The target is a BLUF domain-containing protein from Anaerolineales. The site in question spans several of its strands, a neighboring helical surface and the loops around them.

Target sequence: MLSIVYASSAVRLFTRSELVDLLEVSHTANNTHGITGMLLYRGGNFIQVIEGENEEVLQLYENIKADPRHKDVTLLTQDPITTRQFPDWSMGFRNLDKMTEEELAGYSDFLDNDFSPAFFKDKPTRAYILLLSFKDSMTD

The starting design, a 65-residue minibinder: QSKEKLEKALEELRKYVKENPRNGTLKVVFRILYGAARRVPENPDGIFEFIIEAIIETLENVKRQ

Here is the predicted structure of the unmutated complex.
């Protein structure tokens, strides 16, 4: 299996509705292709991990690079793996921007968003460390 | 020794970010890798080598673009 972590910039800020639509399409497609992972978004910046069978992950990454909704796709890691790092997530998601209770309700339908720092600190893998660093560094 | 390699790689990335202002993602990548490097003493599980590799790989990918 293959694990890819990348970062990118949205060409314009996503609305809540656009993020929900992105997640719905990604969740369905990833489940069909046996892909798991996690997508974080804050203030126009993405970091994502994708994992699964080599050819499926490579094809998804090519599609991601071609997506006109973001730019400057930058590969952080590409690792062969034997065990999935996010096995329960067809596409986990966390919008790290400030949100009202109403806005949070809109996102809970796609994620069990009990996304806690403790979860990542107990998982000493490359993907978990990079995701946690993105979460913490974006508080500036 | 590994810390020295990591610090040198981060400084090279910082310089490259300043030289490439059109790539807005590079600033974020630097912050991600710098933040990951700060966690290395808390997680001795071979993280030094993969963070160094990730920084070097990022530099190579960016230079190709």
């Amino acid at each position: 299996m293959l694990s890819i972590v990348y970062a990118s910039s949205a060409v314009r800020l996503f609305t809540r509705s656009e993020l929900v639509d992105l997640l719905e399409v990604s969740h369905t497609a990833n489940n069909t292709h046996g892909i798991t992972g996690m997508l974080l978004y804050r203030g126009g910046n993405f970091i994502q991990v994708i994992e699964g069978e080599n050819e499926e992950v490579l094809q998804l990454y090519e599609n991601i690079k071609a997506d006109p909704r973001h730019k400057d796709v930058t590969l952080l890691t590409q690792d062969p793996i034997t065990t999935r790092q996010f096995p329960d997530w067809s596409m986990g998601f966390r919008n790290l921007d400030k949100m009202t209770e109403e806005e949070l309700a809109g996102y809970s339908d796609f994620l069990d968003n009990d996304f806690s720092p403790a979860f990542f600190k107990d998982k000493p893998t490359r993907a978990y460390i990079l995701l946690l660093s993105f979460k913490d560094s974006m508080t500036d | 020794q590994s810390k020295e390699k990591l610090e040198k790689a981060l400084e090279e990335l910082r310089k490259y970010v300043k030289e490439n202002p059109r790539n807005g993602t590079l600033k974020v990548v630097f912050r991600i890798l710098y933040g990951a490097a700060r966690r290395v003493p808390e997680n001795p599980d071979g993280i030094f080598e993969f963070i160094i590799e990730a920084i070097i790989e990022t530099l190579e990918n960016v230079k190709r673009q």

Every structure and outcome here is a computed prediction, and none has been measured in a lab.

At the start, the binder's second helix makes most of the contact, running from target Ser9 and Asp72, past Leu130 and Phe134, to Asp136. Each trial makes one or more swaps in the current lead, the best binder so far.

Is Thr25→Glu + Val62→Thr predicted to gain affinity? No, it is predicted to lose affinity. In the second helix, Thr25 sits against target Ala7, Ser8 and Asp72 and hydrogen bonds to Ser9 and Asp72, while Val62, in the third, touches target Thr74. The variant has no reliable placement. A longer, negative side chain may suit the acidic Asp72 poorly, but either swap could be responsible.

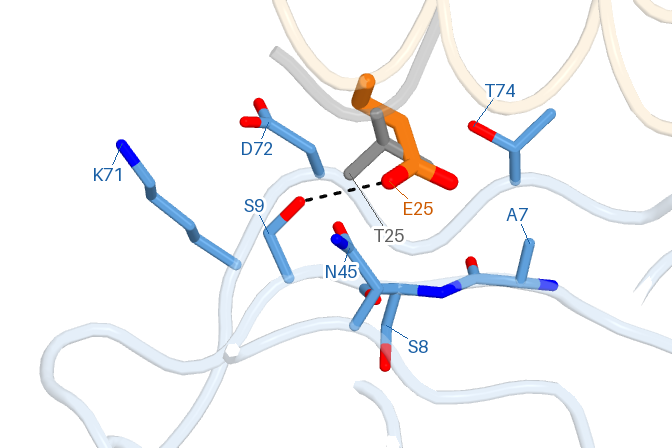
Thr25→Glu near target Ser9 and Asp72, with the old side chain gray, the new one orange and target residues blue. Each close-up shows one of several predicted models, with close polar atoms joined by dashes; the text goes by what most predictions agree on, which may be fewer bonds.

If the binder carried Arg31→Ala + Asp45→Ala, would its modelled binding get stronger? No, it would stay about the same. Arg31, in the second helix, only grazes target Ser133 and Ser137, and its replacement makes a backbone hydrogen bond to Ser137. Binder position 45, in the third helix, has no lasting contact either way.

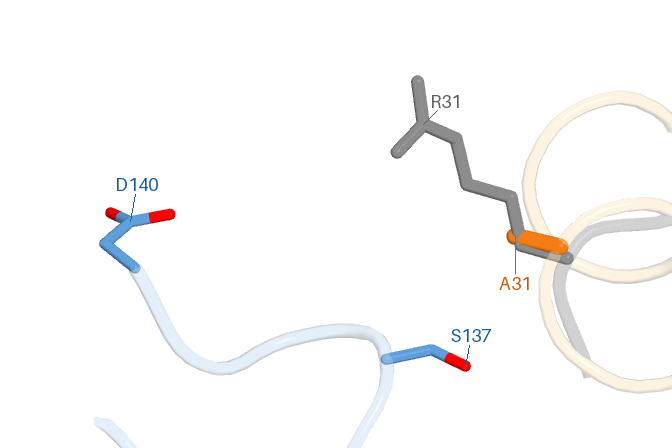
Arg31→Ala beside target Ser137 and Asp140.

Would the Val29→Tyr + Ile32→Arg variant be expected to bind better or worse than the current lead? Far worse. Val29 rests on target Thr74 and Leu76, and Ile32 on target Leu130 and Phe134. A bulky ring and a charge in the middle of the second helix probably fit this largely nonpolar surface badly, though the variant cannot be placed with confidence.

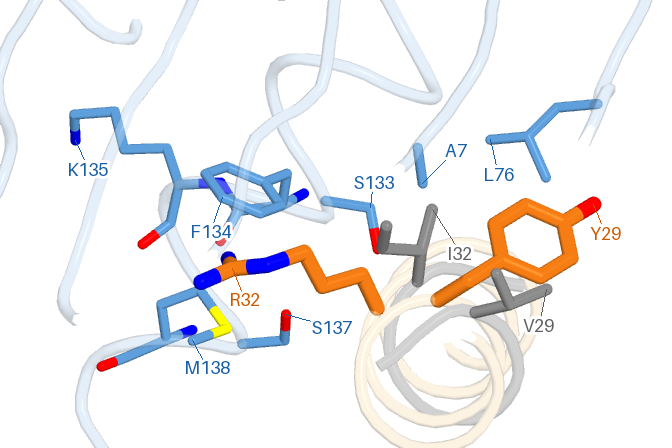
Val29→Tyr + Ile32→Arg, laid onto the earlier pose, near target Leu76 and Phe134.

If Arg39→Pro were adopted, would it be worth keeping? Not especially, as predicted binding barely changes. At the end of the second helix, proline gives up arginine's contact with target Leu132 and its salt bridge to Asp136. New contacts may compensate: binder Phe50 meets target Thr77 and Leu130, and binder Glu57 meets target Leu75.

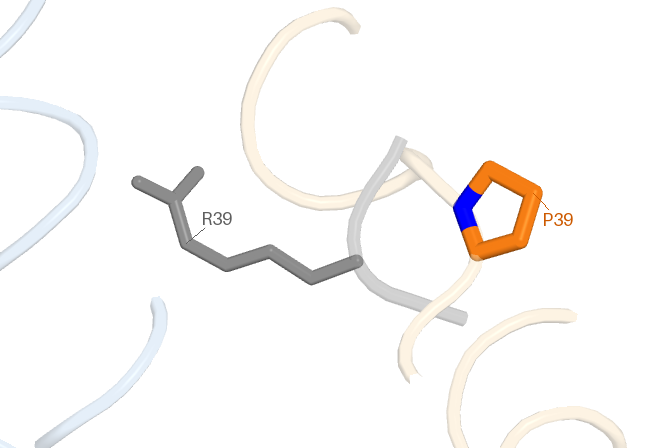
Arg39→Pro, with the old binder laid onto the new pose.

Does Thr25→Glu + Ala36→Leu raise computed affinity? No, it reduces it sharply, and no dependable pose emerges. Glutamate removes the hydrogen-bonding hydroxyl of Thr25, while leucine adds bulk where the second helix's backbone bonds to target Ser133. Either could disturb a close fit.

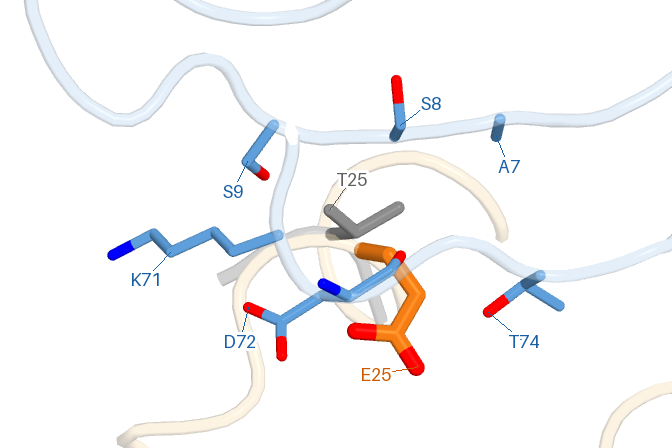
Thr25→Glu among target Ala7, Ser8, Ser9 and Asp72.

If the binder carried Val28→Ser + Pro44→Gln, would its predicted binding strengthen? Yes, it would, and this variant replaces the starting design as the current lead. Ser28, in the second helix, keeps valine's contact with target Asn45 but leaves Phe134. In the following loop, Gln44 reaches target Phe120, where proline had no steady partner, and binder Val40 joins it. Binder Arg39 trades target Leu132 and the Asp136 salt bridge for Phe115. The new loop contacts may explain the gain, but neither swap is tested alone.

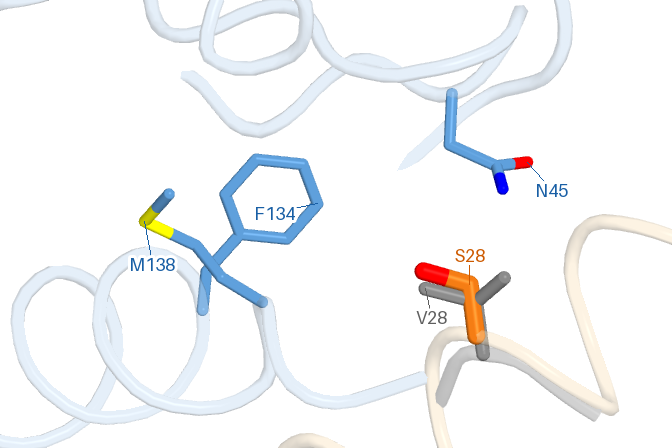
Val28→Ser near target Asn45 and Phe134.

Would the Val40→Thr variant bind better or worse than the current lead? Better, by prediction, so it is carried forward. Both side chains lie against target Phe120, and the contacts do not explain the gain. Threonine has much the same shape with a hydroxyl, which may suit a loop.

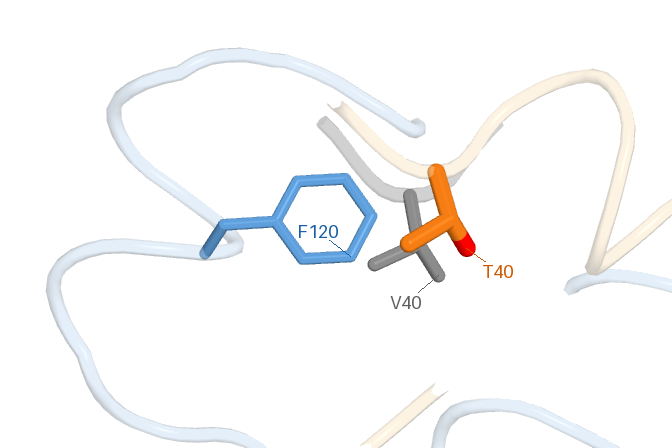
Val40→Thr beside target Phe120.

Would Arg31→Ser be worth adopting? Not especially, since modelled binding hardly moves. Arginine hydrogen bonds to the backbone of target Ser137 but lies near the like charge of target Arg42. Serine removes that charge and bonds to Ser137 through its own backbone, apparently an even exchange.

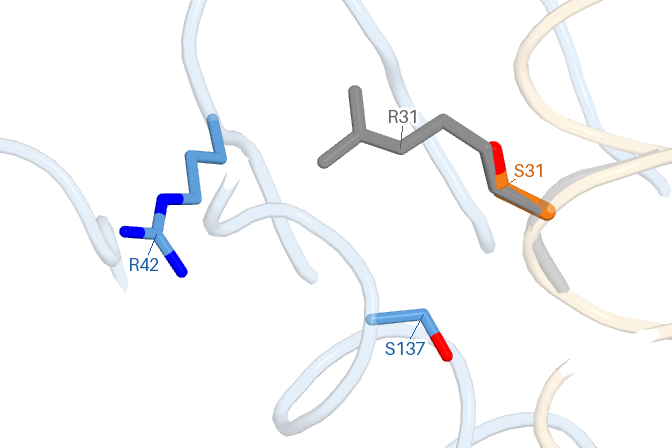
Arg31→Ser near target Arg42 and Ser137.

Is Ile32→Trp a gain-of-affinity swap? No, predicted affinity falls. The large ring reaches target Ala7, Asn45, Ile47 and Ser137 but leaves Leu130. The binder shifts, losing the backbone hydrogen bonds from its Thr25 and Ala36 to target Ser9 and Ser133. Touching more of the target seems a poor trade for unseating the helix.

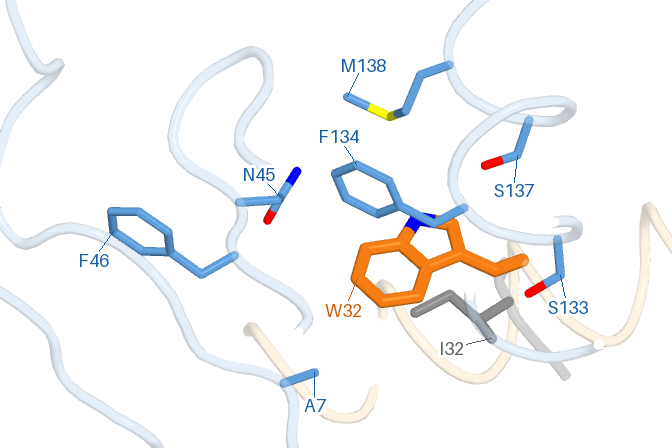
Ile32→Trp among target Ala7, Asn45, Phe134 and Ser137.

With Gln44→Trp, would computed binding get stronger? No, it would weaken instead. Tryptophan meets target Pro124 in place of Phe120, and binder Thr40, Pro41 and Ile47 all lose Phe120 too. One large side chain appears to undo a whole cluster.

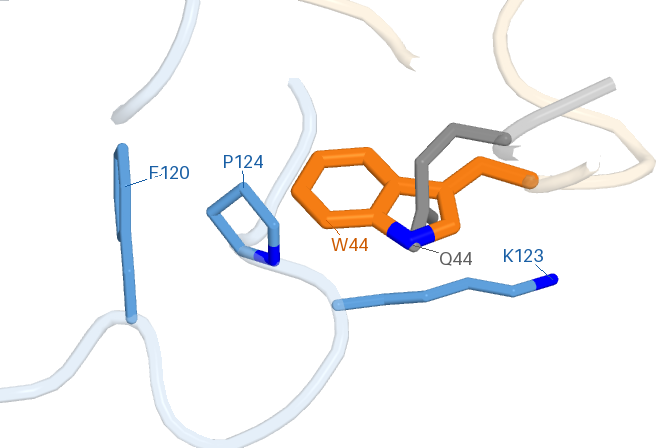
Gln44→Trp near target Phe120 and Pro124.

Would Gly24→Ser + Gly35→Glu bind better or worse than the current lead? Worse, in the prediction. Both glycines, in the second helix, only skim the target. Ser24 adds a hydrogen bond to target Asn45, and Glu35 leans on target Ser137, so these contacts alone do not explain the loss.

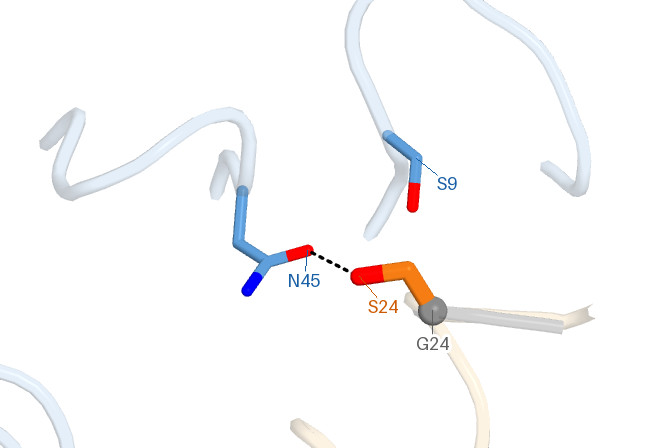
Gly24→Ser beside target Ser9 and Asn45.

If Gly35→Glu + Phe50→Trp were adopted, would the pair be worth keeping? No, predicted binding declines. Glu35 merely brushes target Ser133 and Ser137. In the third helix, Trp50 retains phenylalanine's contacts with target Arg126, Ile129 and Leu130 but loses Thr77. Glu35 is common to this loss and the previous one, which is suggestive without being proof.

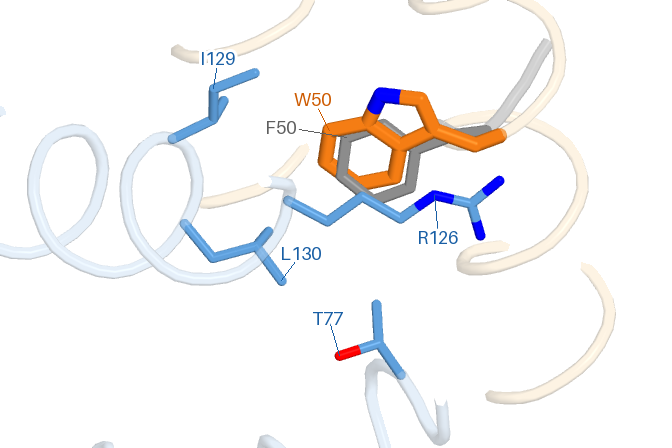
Phe50→Trp among target Thr77, Arg126, Ile129 and Leu130.

Is Gly24→Ser + Ile52→Thr expected to gain affinity? Yes, predicted affinity improves, and both swaps enter the current lead. Ser24 again offers target Asn45 a hydrogen bond that glycine lacks, while position 52, in the third helix, has no steady contact before or after. That bond is a plausible cause, although Thr52 could help indirectly.

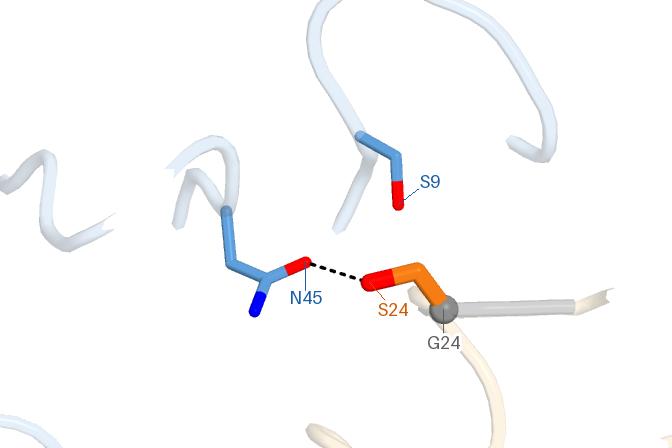
Gly24→Ser with target Ser9 and Asn45.

If the binder carried Ser28→Arg + Thr58→Tyr, would modelled binding strengthen? No, it would weaken greatly. Arg28 reaches beyond target Asn45 to Ala7, Ser8, Ser9 and Asp72, and Tyr58, in the third helix, settles on target Thr74, which threonine only grazed. The pose shifts: binder Thr25 loses Ala7 and Ser8, and binder Ser24 its bond to Asn45. Arginine seems to displace its own neighbors, though tyrosine may share the blame.

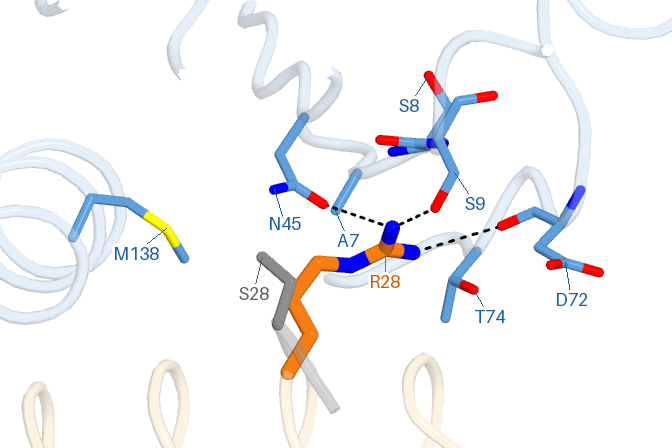
Ser28→Arg among target Ala7, Ser9, Asn45 and Asp72.

Would the Thr25→Gln + Ala36→Leu variant be predicted to bind better or worse than the current lead? Far worse. Gln25 gains a hydrogen bond to target Thr74 but loses Ala7 and threonine's side-chain bonds to Ser9 and Asp72. Leu36 adds contact with target Phe115 and Ile129, while binder Glu53 loses its salt bridge to target Arg126. The new contacts apparently cannot replace the old polar ones.

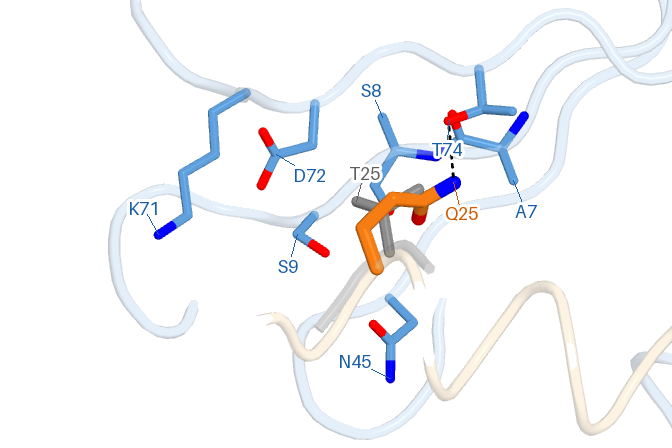
Thr25→Gln near target Ser9, Asp72 and Thr74.

Would Ala36→Lys + Phe50→Ile be worth keeping? No, computed binding declines. Lys36 touches target Ser133 without alanine's backbone hydrogen bond, and Ile50 exchanges target Thr77 and Leu130 for Lys123 and Pro124. As the binder shifts, its Val29 loses target Thr74 and its Ile32 loses Leu130, so either swap may be loosening the central packing.

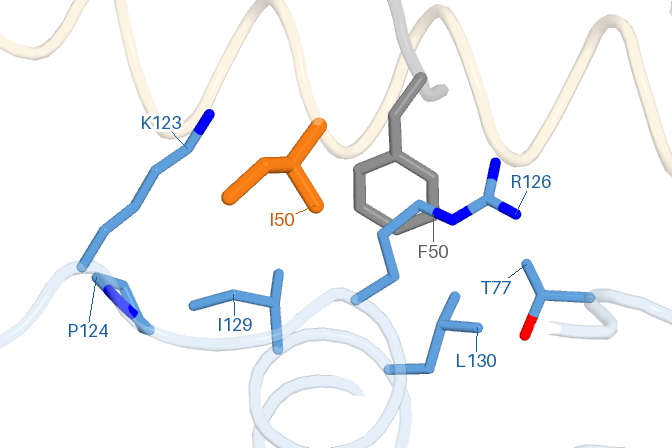
Phe50→Ile near target Pro124, Arg126, Ile129 and Leu130.

Is Gly35→Glu alone a gain-of-affinity swap? No, it reduces predicted affinity. Where glycine skimmed target Ser133, glutamate presses on Ser137. Binder Arg39 regains its salt bridge to target Asp136, but binder Thr25 loses its bond to the backbone of target Asp72. The helix may pass too close here for a long, charged side chain, which would also fit both earlier losses involving Glu35.

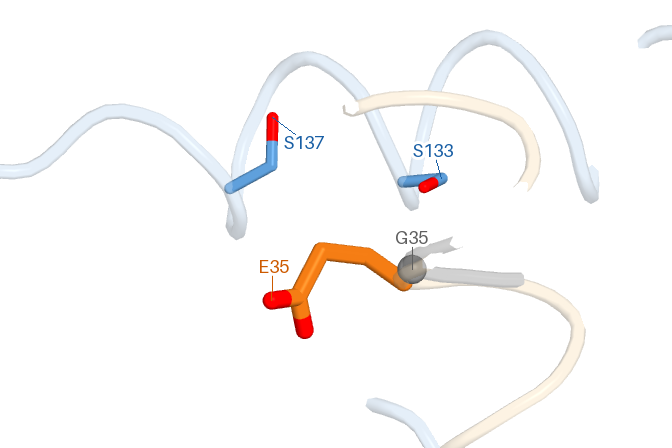
Gly35→Glu beside target Ser133 and Ser137.

If the binder carried Gln1→Ser, would predicted binding get stronger? No, it would stay about the same. At the tip of the chain, neither residue makes lasting contact with the target.

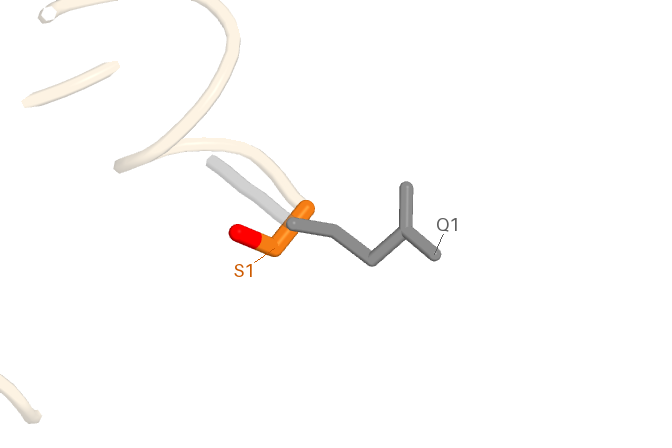
Gln1→Ser, with no target residue close enough to draw.

Would the Ala36→Pro variant be expected to bind better or worse than the current lead? Far worse. Proline touches target Phe115, Ile129 and Ser133 but loses the backbone hydrogen bond to Ser133. Binder Val29 and Thr40 also lose target Thr74 and Phe120, respectively. Lacking a backbone NH, proline may distort the helix and disturb contacts on both sides.

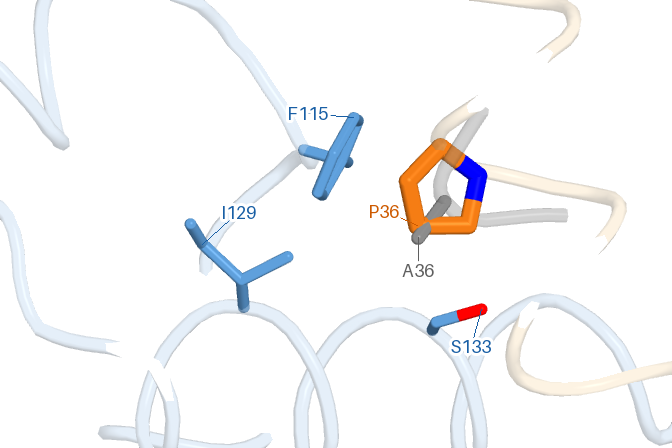
Ala36→Pro among target Phe115, Ile129 and Ser133.

The best design overall carries Gly24→Ser + Val28→Ser + Val40→Thr + Pro44→Gln + Ile52→Thr. It is predicted to bind far better than the start, with a confidently modelled interface.

Final sequence: QSKEKLEKALEELRKYVKENPRNSTLKSVFRILYGAARRTPENQDGIFEFITEAIIETLENVKRQ

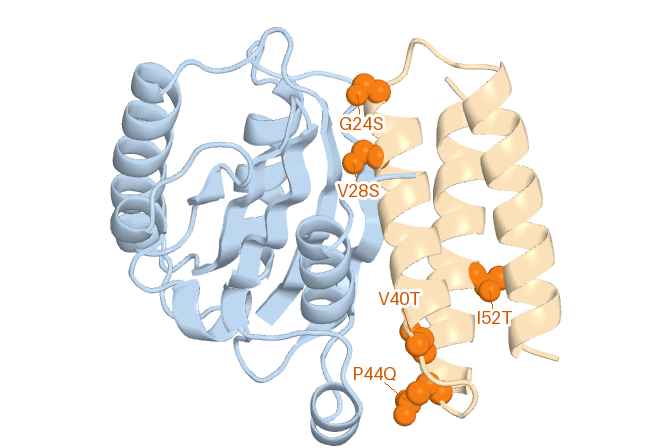
The final complex, with the target pale blue, the binder pale orange and the side chains that differ from the start as orange spheres.

So what does this target want? The predictions favor small polar side chains early in the binder's second helix, with Ser24 and Ser28 at target Asn45 and Thr25 bonded to target Ser9 and Asp72. Further along, they favor moderate nonpolar ones, Val29 and Ile32, against target Leu76, Leu130 and Phe134, followed by tiny Gly35 and Ala36 beside target Ser133. Binder Thr40, Pro41, Gln44 and Ile47 gather around target Phe120, while the third helix offers aromatic Phe50 to target Ile129 and Leu130 and acidic Glu53 to target Arg126.

The predictions argue most directly against tryptophan at binder position 32 or 44, glutamate at 35 and proline at 36. Paired swaps also cast doubt on longer or bulkier residues at 25, 28, 29 and 36, and on replacing Phe50. What they favor is a closely seated helix whose new contacts leave its neighbors in place.